Antibody Fv variants against peptidyl-tRNA hydrolase

The target was peptidyl-tRNA hydrolase: MKQVIVVRSDLKIGKGKLSAHVAHASLEGYKLAKAKDAEIVGEWEREGQKKVVVKVKDEAEMLELYEQAKRARVPCALIRDAGLTQIAPGTITALAVGPWTDAEVDRLTGHLKLL

The starting Fv, numbered sequentially along each chain, was: VH: QVQLVQSGAEVKKPGASVKVSCKASGYTFTDYILNWVRQAPGQGLEWMGWIDPKNGKSNYAQKVQGRVTMTADTSTSTAYMDLRSLRSDDTAVYYCARFPQEDDDGVTAVWGQGTTVTVSS VL: DIVMTQTPLSLSVTPGQPASISCKSSQSVLDKFGERLLYWYLQKPGQPPQLLIYKVSNRLSGVPDRFSGSGSGTDFTLKISRVEAEDVGIYYCMQGLQPPPTFGQGTKVEIK

Backbone model:
């Protein structure tokens, strides 16, 4: 079992903000996956909660991946930044895929580069 | 250093238009949104909208929706605010600004020097 | 819209004495990442606004330690422990949580 968190390489946000977004994405993905299948999530927890952070180029690639995950019925969560201080409000900043089976998560994200 | 340098003062008649420029330097222009804020004489600060130079998207305050266009020219690192159908209550100092941003090197917030727009008959 | 309400709107302070400015938001300024997007600006006469305090309590580099920000929930305070002549101007709070970003009405600080 693994969770993959996808970030955008075209956003210029500080490491602290990026880390907070990744952490939030991980929790939202966990909540959605647990609601769908608590047994798969329980196994992920027992295995040590494997997380991998990967990147996509831009919003279009992230949205395409989100739609692919939805079609594959893999639990996923989009994260938006509502703040007005740095980037446009409602900017999509991260996507959580899983936690779910390695095979299904790898089919969606295995081609993406590590952050 | 991050700088925002605005065009000079304007005197306009009611019904005219004004276009204020804001030239950015010291950073990658397309990485950050720019806000426009105005201040009428003796009044507080009023947000007018933002422009995202990366994609040309913008969002306008309801009070000026339909009369304002915010644009960005990435080749000159310059943002523009075009306000049409001017009224006497559009008399203000107009600012462009990067609102507070934290990165690994600290916090940045930068305002242009302001552009006085006077609308009188 | 989040309404930002400042009190008082004007202060006249004897040099060396403390000043305190209240800012109340009509709703929470807490984002989903645990940050409170509340900022304090000073606009000196004839100048654009300049940032003093970001995210409630953090002084911008170069801001004297006589400035401090605090607050919780919807209630925020800027304190100046000893007002000096260079502190004269109009102080604004701003929320950056949701569109439109909004400012308080301003608090004019003057020296007696």
């Amino acid at each position: 079992m693994k969770q993959v968190i996808v970030v955008r390489s075209d956003l210029k946000i500080g490491k602290g903000k990026l880390s907070a977004h990744v952490a939030h994405a991980s929790l939202e993905g966990y909540k959605l996956a647990k609601a769908k299948d608590a047994e798969i999530v329980g196994e992920w927890e027992r295995e040590g909660q494997k997380k991998v952070v990967v990147k996509v180029k831009d919003e279009a690639e992230m949205l395409e991946l989100y739609e692919q995950a939805k079609r594959a019925r893999v639990p996923c969560a989009l994260i938006r930044d509502a703040g007005l201080t740095q980037i446009a409000p409602g900017t999509i900043t991260a996507l959580a895929v899983g936690p779910w089976t390695d095979a299904e998560v790898d089919r969606l994200t295995g081609h993406l580069k590590l952050l | 250093q991050v700088q925002l340098v605005q065009s000079g003062a304007e005197v306009k008649k009611p019904g005219a238009s004004v276009k204020v420029s804001c030239k950015a330097s010291g950073y990658t222009f397309t990485d950050y949104i720019l806000n426009w804020v105005r201040q009428a004489p003796g009044q507080g600060l009023e947000w007018m909208g933002w422009i995202d130079p990366k994609n040309g998207k913008s969002n306008y305050a309801q009070k000026v929706q339909g009369r304002v266009t915010m644009t960005a020219d990435t080749s000159t690192s310059t943002a523009y605010m075009d306000l049409r159908s001017l009224r006497s209550d559009d008399t203000a100092v107009y600012y462009c600004a990067r609102f507070p941003q934290e990165d690994d090197d600290g916090v940045t917030a930068v305002w242009g020097q302001g552009t006085t727009v006077t609308v009188s008959s | 819209d989040i309404v930002m309400t400042q009190t008082p709107l004007s202060l006249s302070v004897t040099p060396g004495q403390p000043a305190s400015i209240s800012c109340k938001s009509s709703q929470s300024v807490l984002d989903k990442f645990g940050e409170r997007l509340l900022y304090w600006y000073l606009q000196k006469p004839g100048q654009p606004p300049q940032l003093l305090i970001y995210k409630v309590s953090n002084r911008l580099s170069g801001v004297p330690d006589r400035f401090s920000g605090s607050g919780s929930g919807t209630d925020f305070t800027l304190k100046i422990s000893r007002v000096e002549a260079e502190d004269v101007g109009i102080y604004y709070c701003m929320q950056g949580l949701q569109p439109p970003p909004t400012f308080g009405q301003g608090t004019k600080v003057e020296i007696k």

All structures and binding outcomes here were predicted by computation, and none was measured.

1. With VH Asp31 to Thr and VH Asp104 to Thr, predicted affinity fell. In the starting design, VH Asp31 lay against target Lys12, and VH Asp104 formed a salt bridge with target Lys15 and a hydrogen bond to its backbone. Removing acids beside these lysines may have been costly, but the variant could not be placed reliably on the target. The starting design remained the template.

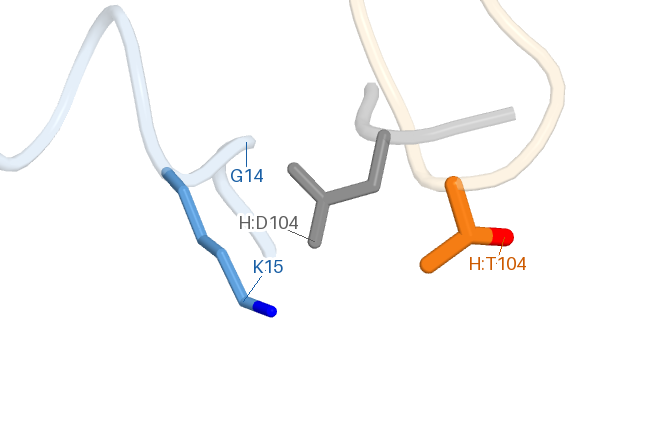
VH Asp104 to Thr, overlaid on the template's pose near target Gly14 and Lys15, with the old side chain gray, the new one orange and target residues blue. In every panel, a dashed line is a polar contact in that particular model; the text follows the consensus of the predictions, so the two can differ.

2. VH Pro100 to Asp, in CDR-H3, increased predicted affinity. Both residues only grazed target Thr85 and Gln86, so their own contacts did not explain the gain. Elsewhere, VH Phe99 reached target Leu84 and VL Leu97 gained a backbone hydrogen bond with target Gly83, while VL contacts with target His24 and Leu84 were lost. This variant became the template.

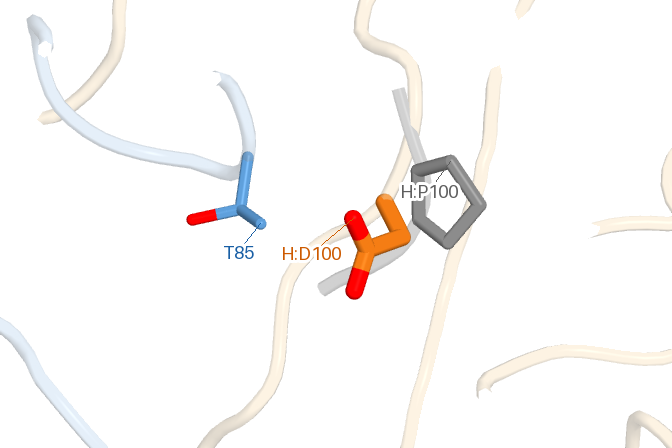
VH Pro100 to Asp beside target Thr85.

3. VL Pro101 to Ala, in CDR-L3, was predicted to be advantageous and was carried forward. The proline had rested against target Leu84. Alanine hardly reached it, but VL Pro99 regained its contact with that leucine, suggesting that a smaller side chain let the loop settle around it.

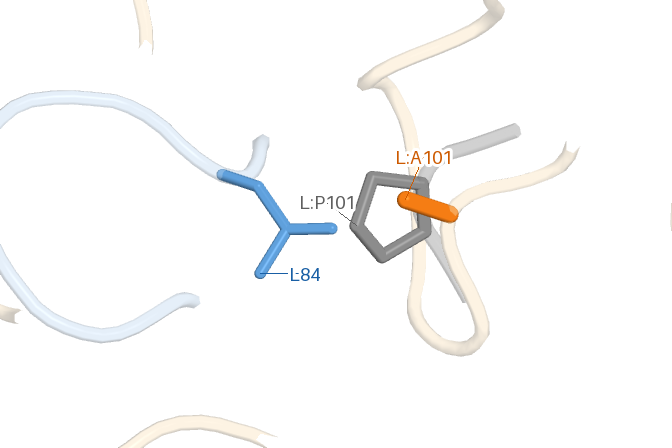
VL Pro101 to Ala beside target Leu84.

4. VL Pro99 to Gln left predicted affinity about the same. Glutamine kept the proline's contact with target Leu84 but not with target Pro89, and hydrogen bonds elsewhere to target Gly83 and Gln86 disappeared. These losses carried no evident cost, and the template was unchanged.

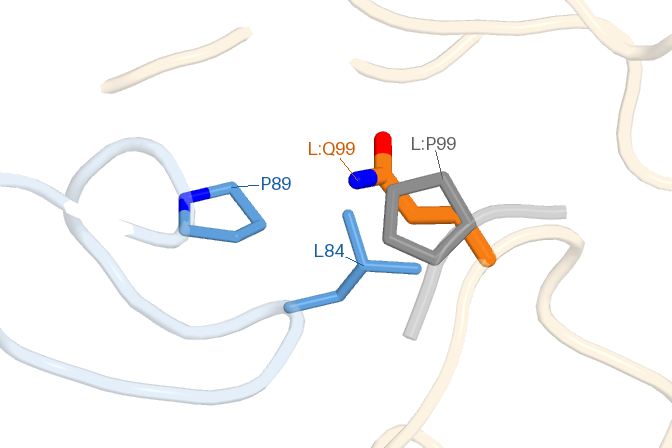
VL Pro99 to Gln with target Leu84 and Pro89.

5. After VH Asp31 to Leu, in CDR-H1, predicted affinity fell sharply. Aspartate had contacted target Lys12 and hydrogen-bonded through its backbone to target Gln86. The Fv now adopted a different pose, with leucine merely brushing target Thr91. An acid probably suited the neighborhood of the lysine better, and aspartate was retained.

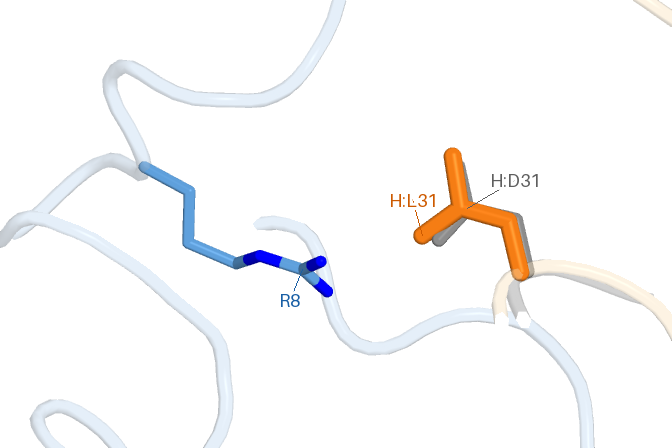
VH Asp31 to Leu near target Arg8, with the template overlaid on the variant's pose.

6. VH Tyr32 to Trp together with VL Leu37 to Gln decreased predicted affinity. Tyrosine had contacted target Gln86, and tryptophan also reached target Lys12, Ile13 and Ile87, while VL position 37 stayed peripheral. However, VH Trp50 and VH Phe99 parted from target Leu84, and VH Asp31 lost its hydrogen bond. These losses may have outweighed the added contacts, and neither substitution was kept.

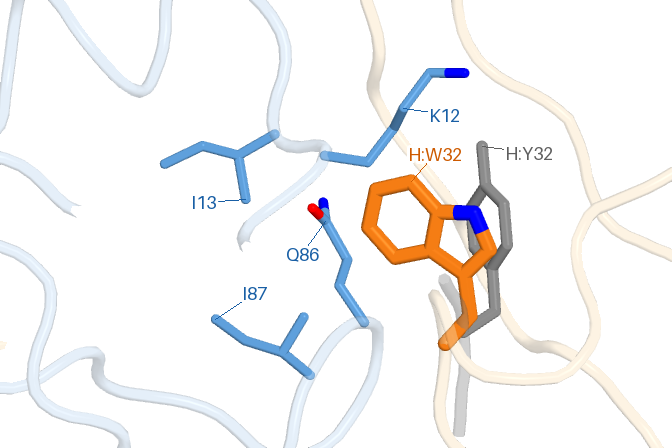
VH Tyr32 to Trp among target Lys12, Ile13, Gln86 and Ile87.

7. VH Tyr32 to Ser was predicted to be severely damaging. Serine made no lasting contact with the target, and the pose changed. The tyrosine ring, lying against target Gln86, probably helped to position CDR-H1, and it stayed in the template.

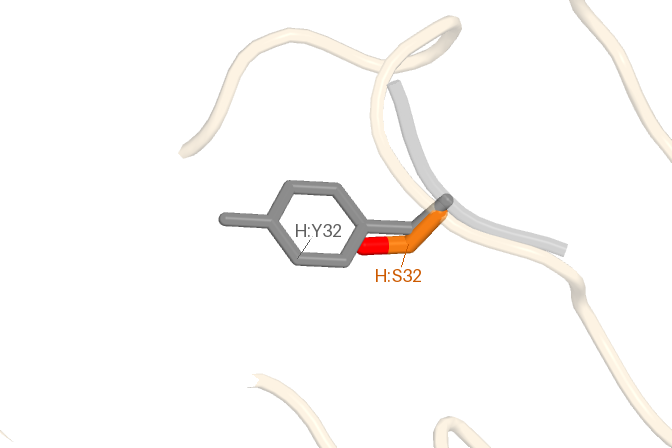
VH Tyr32 to Ser, with the template overlaid on the variant's pose.

8. With VL Lys32 to Pro and VL Gly96 to Ala, predicted affinity rose. In CDR-L1, proline traded the lysine's hydrogen bond to the backbone of target Arg80 for packing against target Ala82. In CDR-L3, alanine preserved the backbone hydrogen bond with target Leu84. VH Ile33 also gained contact with target Leu84, and VL Phe33 with target Arg80. Both substitutions restrict backbone motion and may have steadied the loops, though their effects were not separated. Both entered the template.

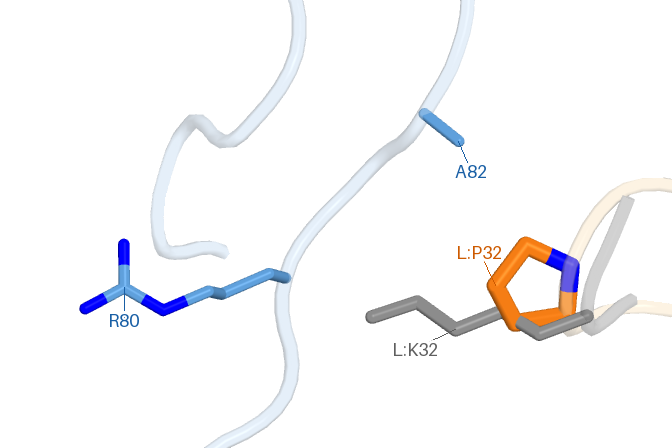
VL Lys32 to Pro with target Arg80 and Ala82.

9. Combining VH Asp100 to Leu with VL Ala96 to Tyr greatly decreased predicted affinity. Leucine loosened the contact that aspartate by then made with target Thr85. Tyrosine kept the backbone bond to target Leu84 and added packing there, but VL Pro32 left target Ala82 and VH Asp31 lost its bond to target Gln86. The ring may have crowded the site, although either substitution could have been responsible. The pair was discarded.

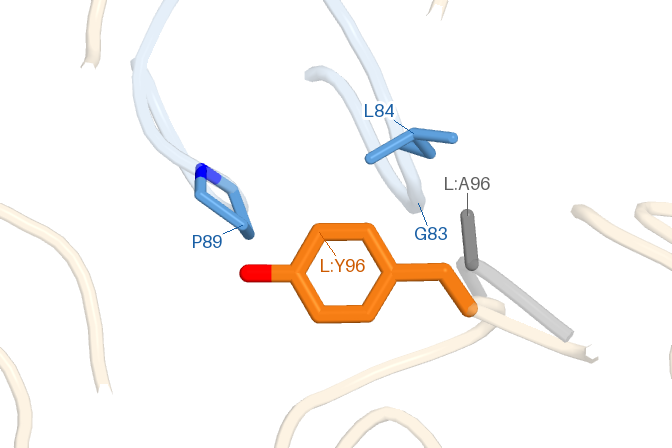
VL Ala96 to Tyr with target Gly83, Leu84 and Pro89.

10. VH Asp100 to Leu paired with VL Pro32 to Gln was predicted to be damaging. Leucine again only skimmed target Thr85. Glutamine hydrogen-bonded to the backbone of target Arg80, as lysine once had, but the packing gained in variant 8 disappeared. That bond apparently did not compensate for the combined losses, and the template stood.

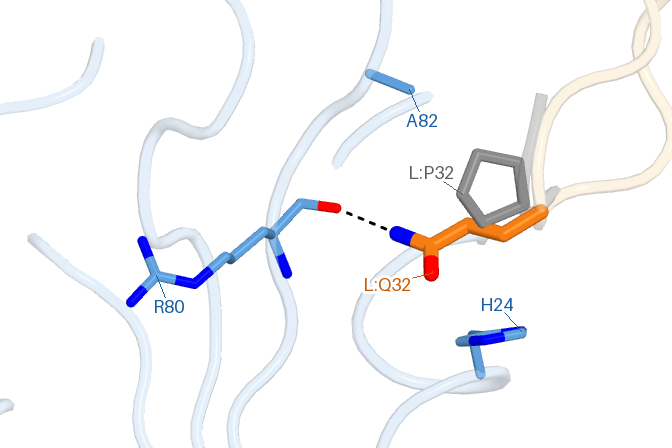
VL Pro32 to Gln with target His24, Arg80 and Ala82.

11. VL Leu37 to Thr lowered predicted affinity. Leucine had lightly touched target Ala82 and Gly83, whereas the shorter threonine made no persistent contact. Leucine may have shielded the edge of the interface or supported CDR-L1, and it was retained.

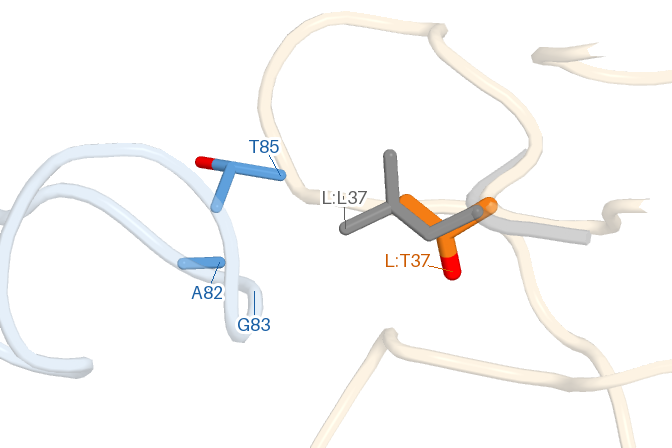
VL Leu37 to Thr near target Ala82, Gly83 and Thr85.

12. With VL Ala101 to Phe, predicted affinity fell steeply. The ring pressed against target Gly83 and Leu84, but VH Ile33 and VH Trp50 lost their hold on that leucine. Taken with variant 3, this suggested that bulk here interfered with the other residues surrounding it. Alanine stayed.

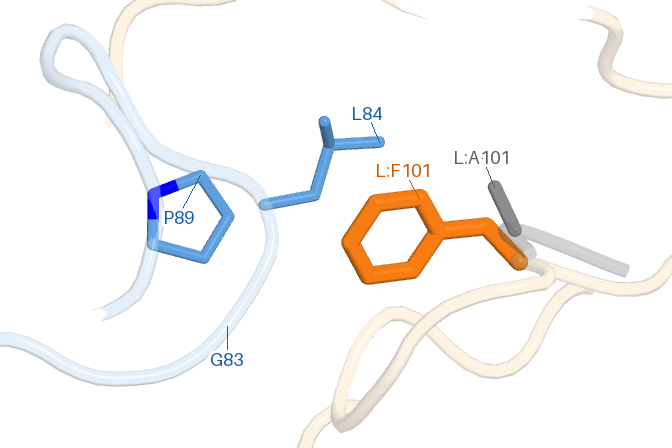
VL Ala101 to Phe with target Gly83, Leu84 and Pro89.

13. VH Asp100 to Pro was predicted to be tolerated, with little change in affinity. Contact with target Thr85 lightened and VH Asp31 lost its hydrogen bond, but VH Gln101 bonded to that threonine and VH Asn35 to the backbone of target Leu84. The advantage of aspartate in variant 2 therefore seemed to depend on the surrounding sequence. The template kept aspartate.

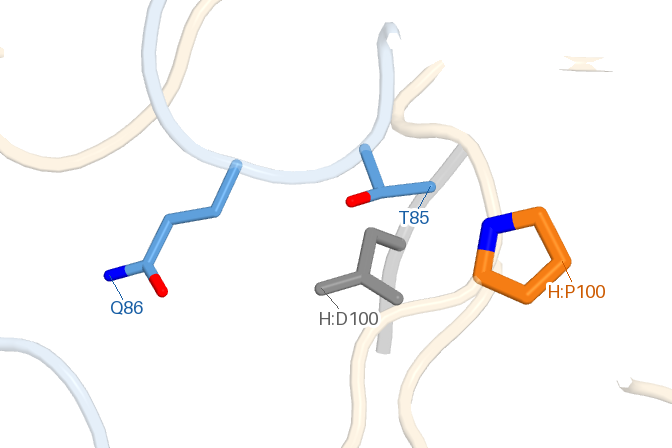
VH Asp100 to Pro with target Thr85 and Gln86.

14. After VH Lys54 to Arg, in CDR-H2, predicted affinity held roughly steady. Lysine had hydrogen-bonded to the backbone of target Asp10. Arginine formed a salt bridge with that residue but also approached target Arg8, so attraction and repulsion may have cancelled. Lysine was kept.

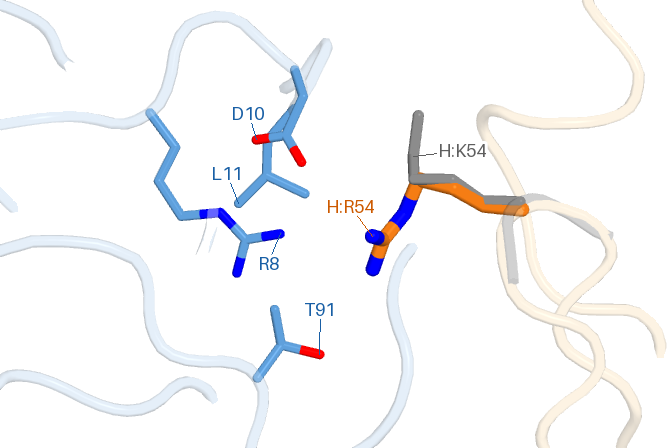
VH Lys54 to Arg among target Arg8, Asp10, Leu11 and Thr91.

15. VL Asp31 to Val with VL Leu97 to Gln decreased predicted affinity. Valine sat more closely against target Ala82 than aspartate had, but glutamine lost the backbone hydrogen bond with target Gly83, and VH Ile33 withdrew from target Leu84. A shift of CDR-L3 was a plausible cause, although neither substitution was examined alone. The template was unchanged.

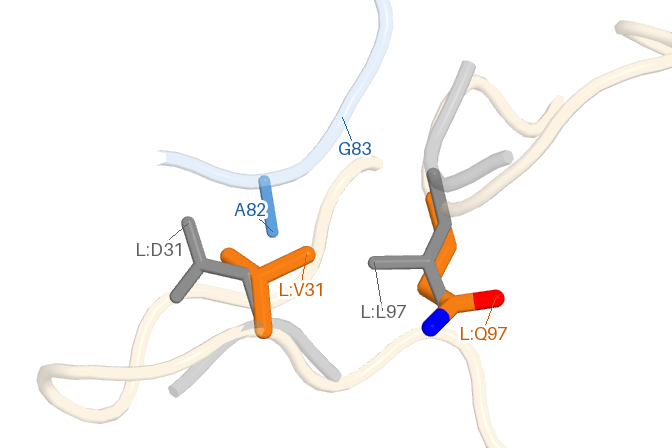
VL Leu97 to Gln and VL Asp31 to Val with target Ala82 and Gly83.

16. VH Asp52 to Phe, in CDR-H2, was predicted to be damaging and was not adopted. Aspartate had scarcely reached target Ala88, whereas phenylalanine lay against target Ile87 and Ala88. VL Phe33 lost contact with target Arg80, but that had also happened in tolerated variants, so the contacts left the decrease unexplained.

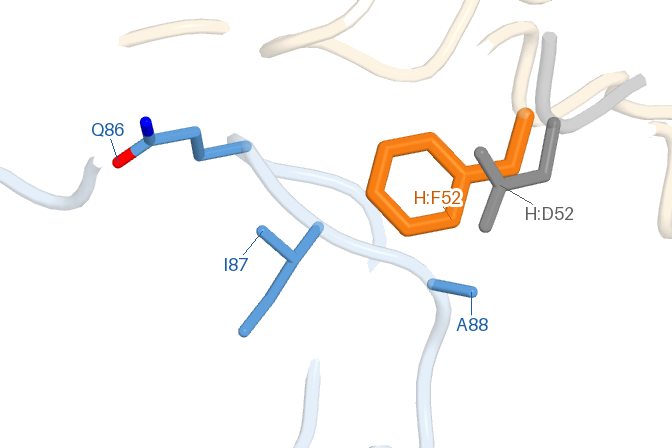
VH Asp52 to Phe with target Gln86, Ile87 and Ala88.

The best design was variant 8, whose predicted affinity was far above that of the start. It carried VH Pro100 to Asp, VL Lys32 to Pro, VL Gly96 to Ala and VL Pro101 to Ala: VH: QVQLVQSGAEVKKPGASVKVSCKASGYTFTDYILNWVRQAPGQGLEWMGWIDPKNGKSNYAQKVQGRVTMTADTSTSTAYMDLRSLRSDDTAVYYCARFDQEDDDGVTAVWGQGTTVTVSS VL: DIVMTQTPLSLSVTPGQPASISCKSSQSVLDPFGERLLYWYLQKPGQPPQLLIYKVSNRLSGVPDRFSGSGSGTDFTLKISRVEAEDVGIYYCMQALQPPATFGQGTKVEIK

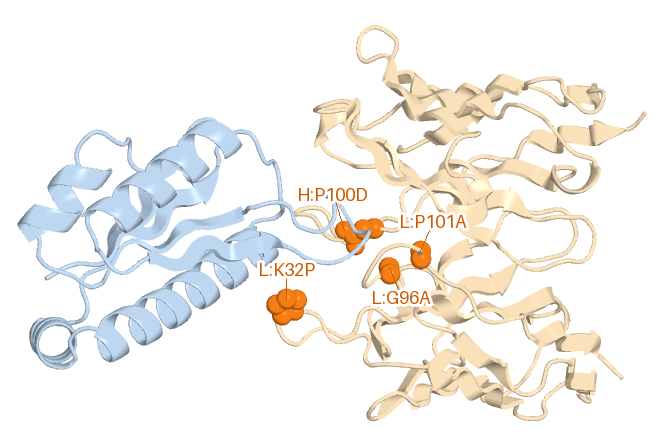
The whole final complex, with the target pale blue, the Fv pale orange and side chains that differ from the start as orange spheres.

The predictions favored a binder that enclosed the target loop from Ala82 to Pro89. Target Leu84 was central, surrounded by the nonpolar side chains of VH Ile33, Trp47, Trp50 and Phe99 and of VL Pro99. Backbone hydrogen bonds from VL Ala96 and Leu97 and from VH Asp31 and Ile33 secured the loop. On one flank, VL Phe33 lay against target His21, His24, Ile79 and Arg80. On the other, VH Asp31 and Asp104 met target Lys12 and Lys15.

The preferred side chains were a small one at VL 101, proline at VL 32 together with alanine at VL 96, leucine at VL 37, tyrosine at VH 32, and aspartate at VH 31 and possibly VH 104. VL 99, VH 54 and VH 100 allowed some variation. The predictions argued against removing the acids near the target lysines, and against aromatic bulk at VL 101, VH 52 and probably VL 96, where added contacts came with lower predicted affinity.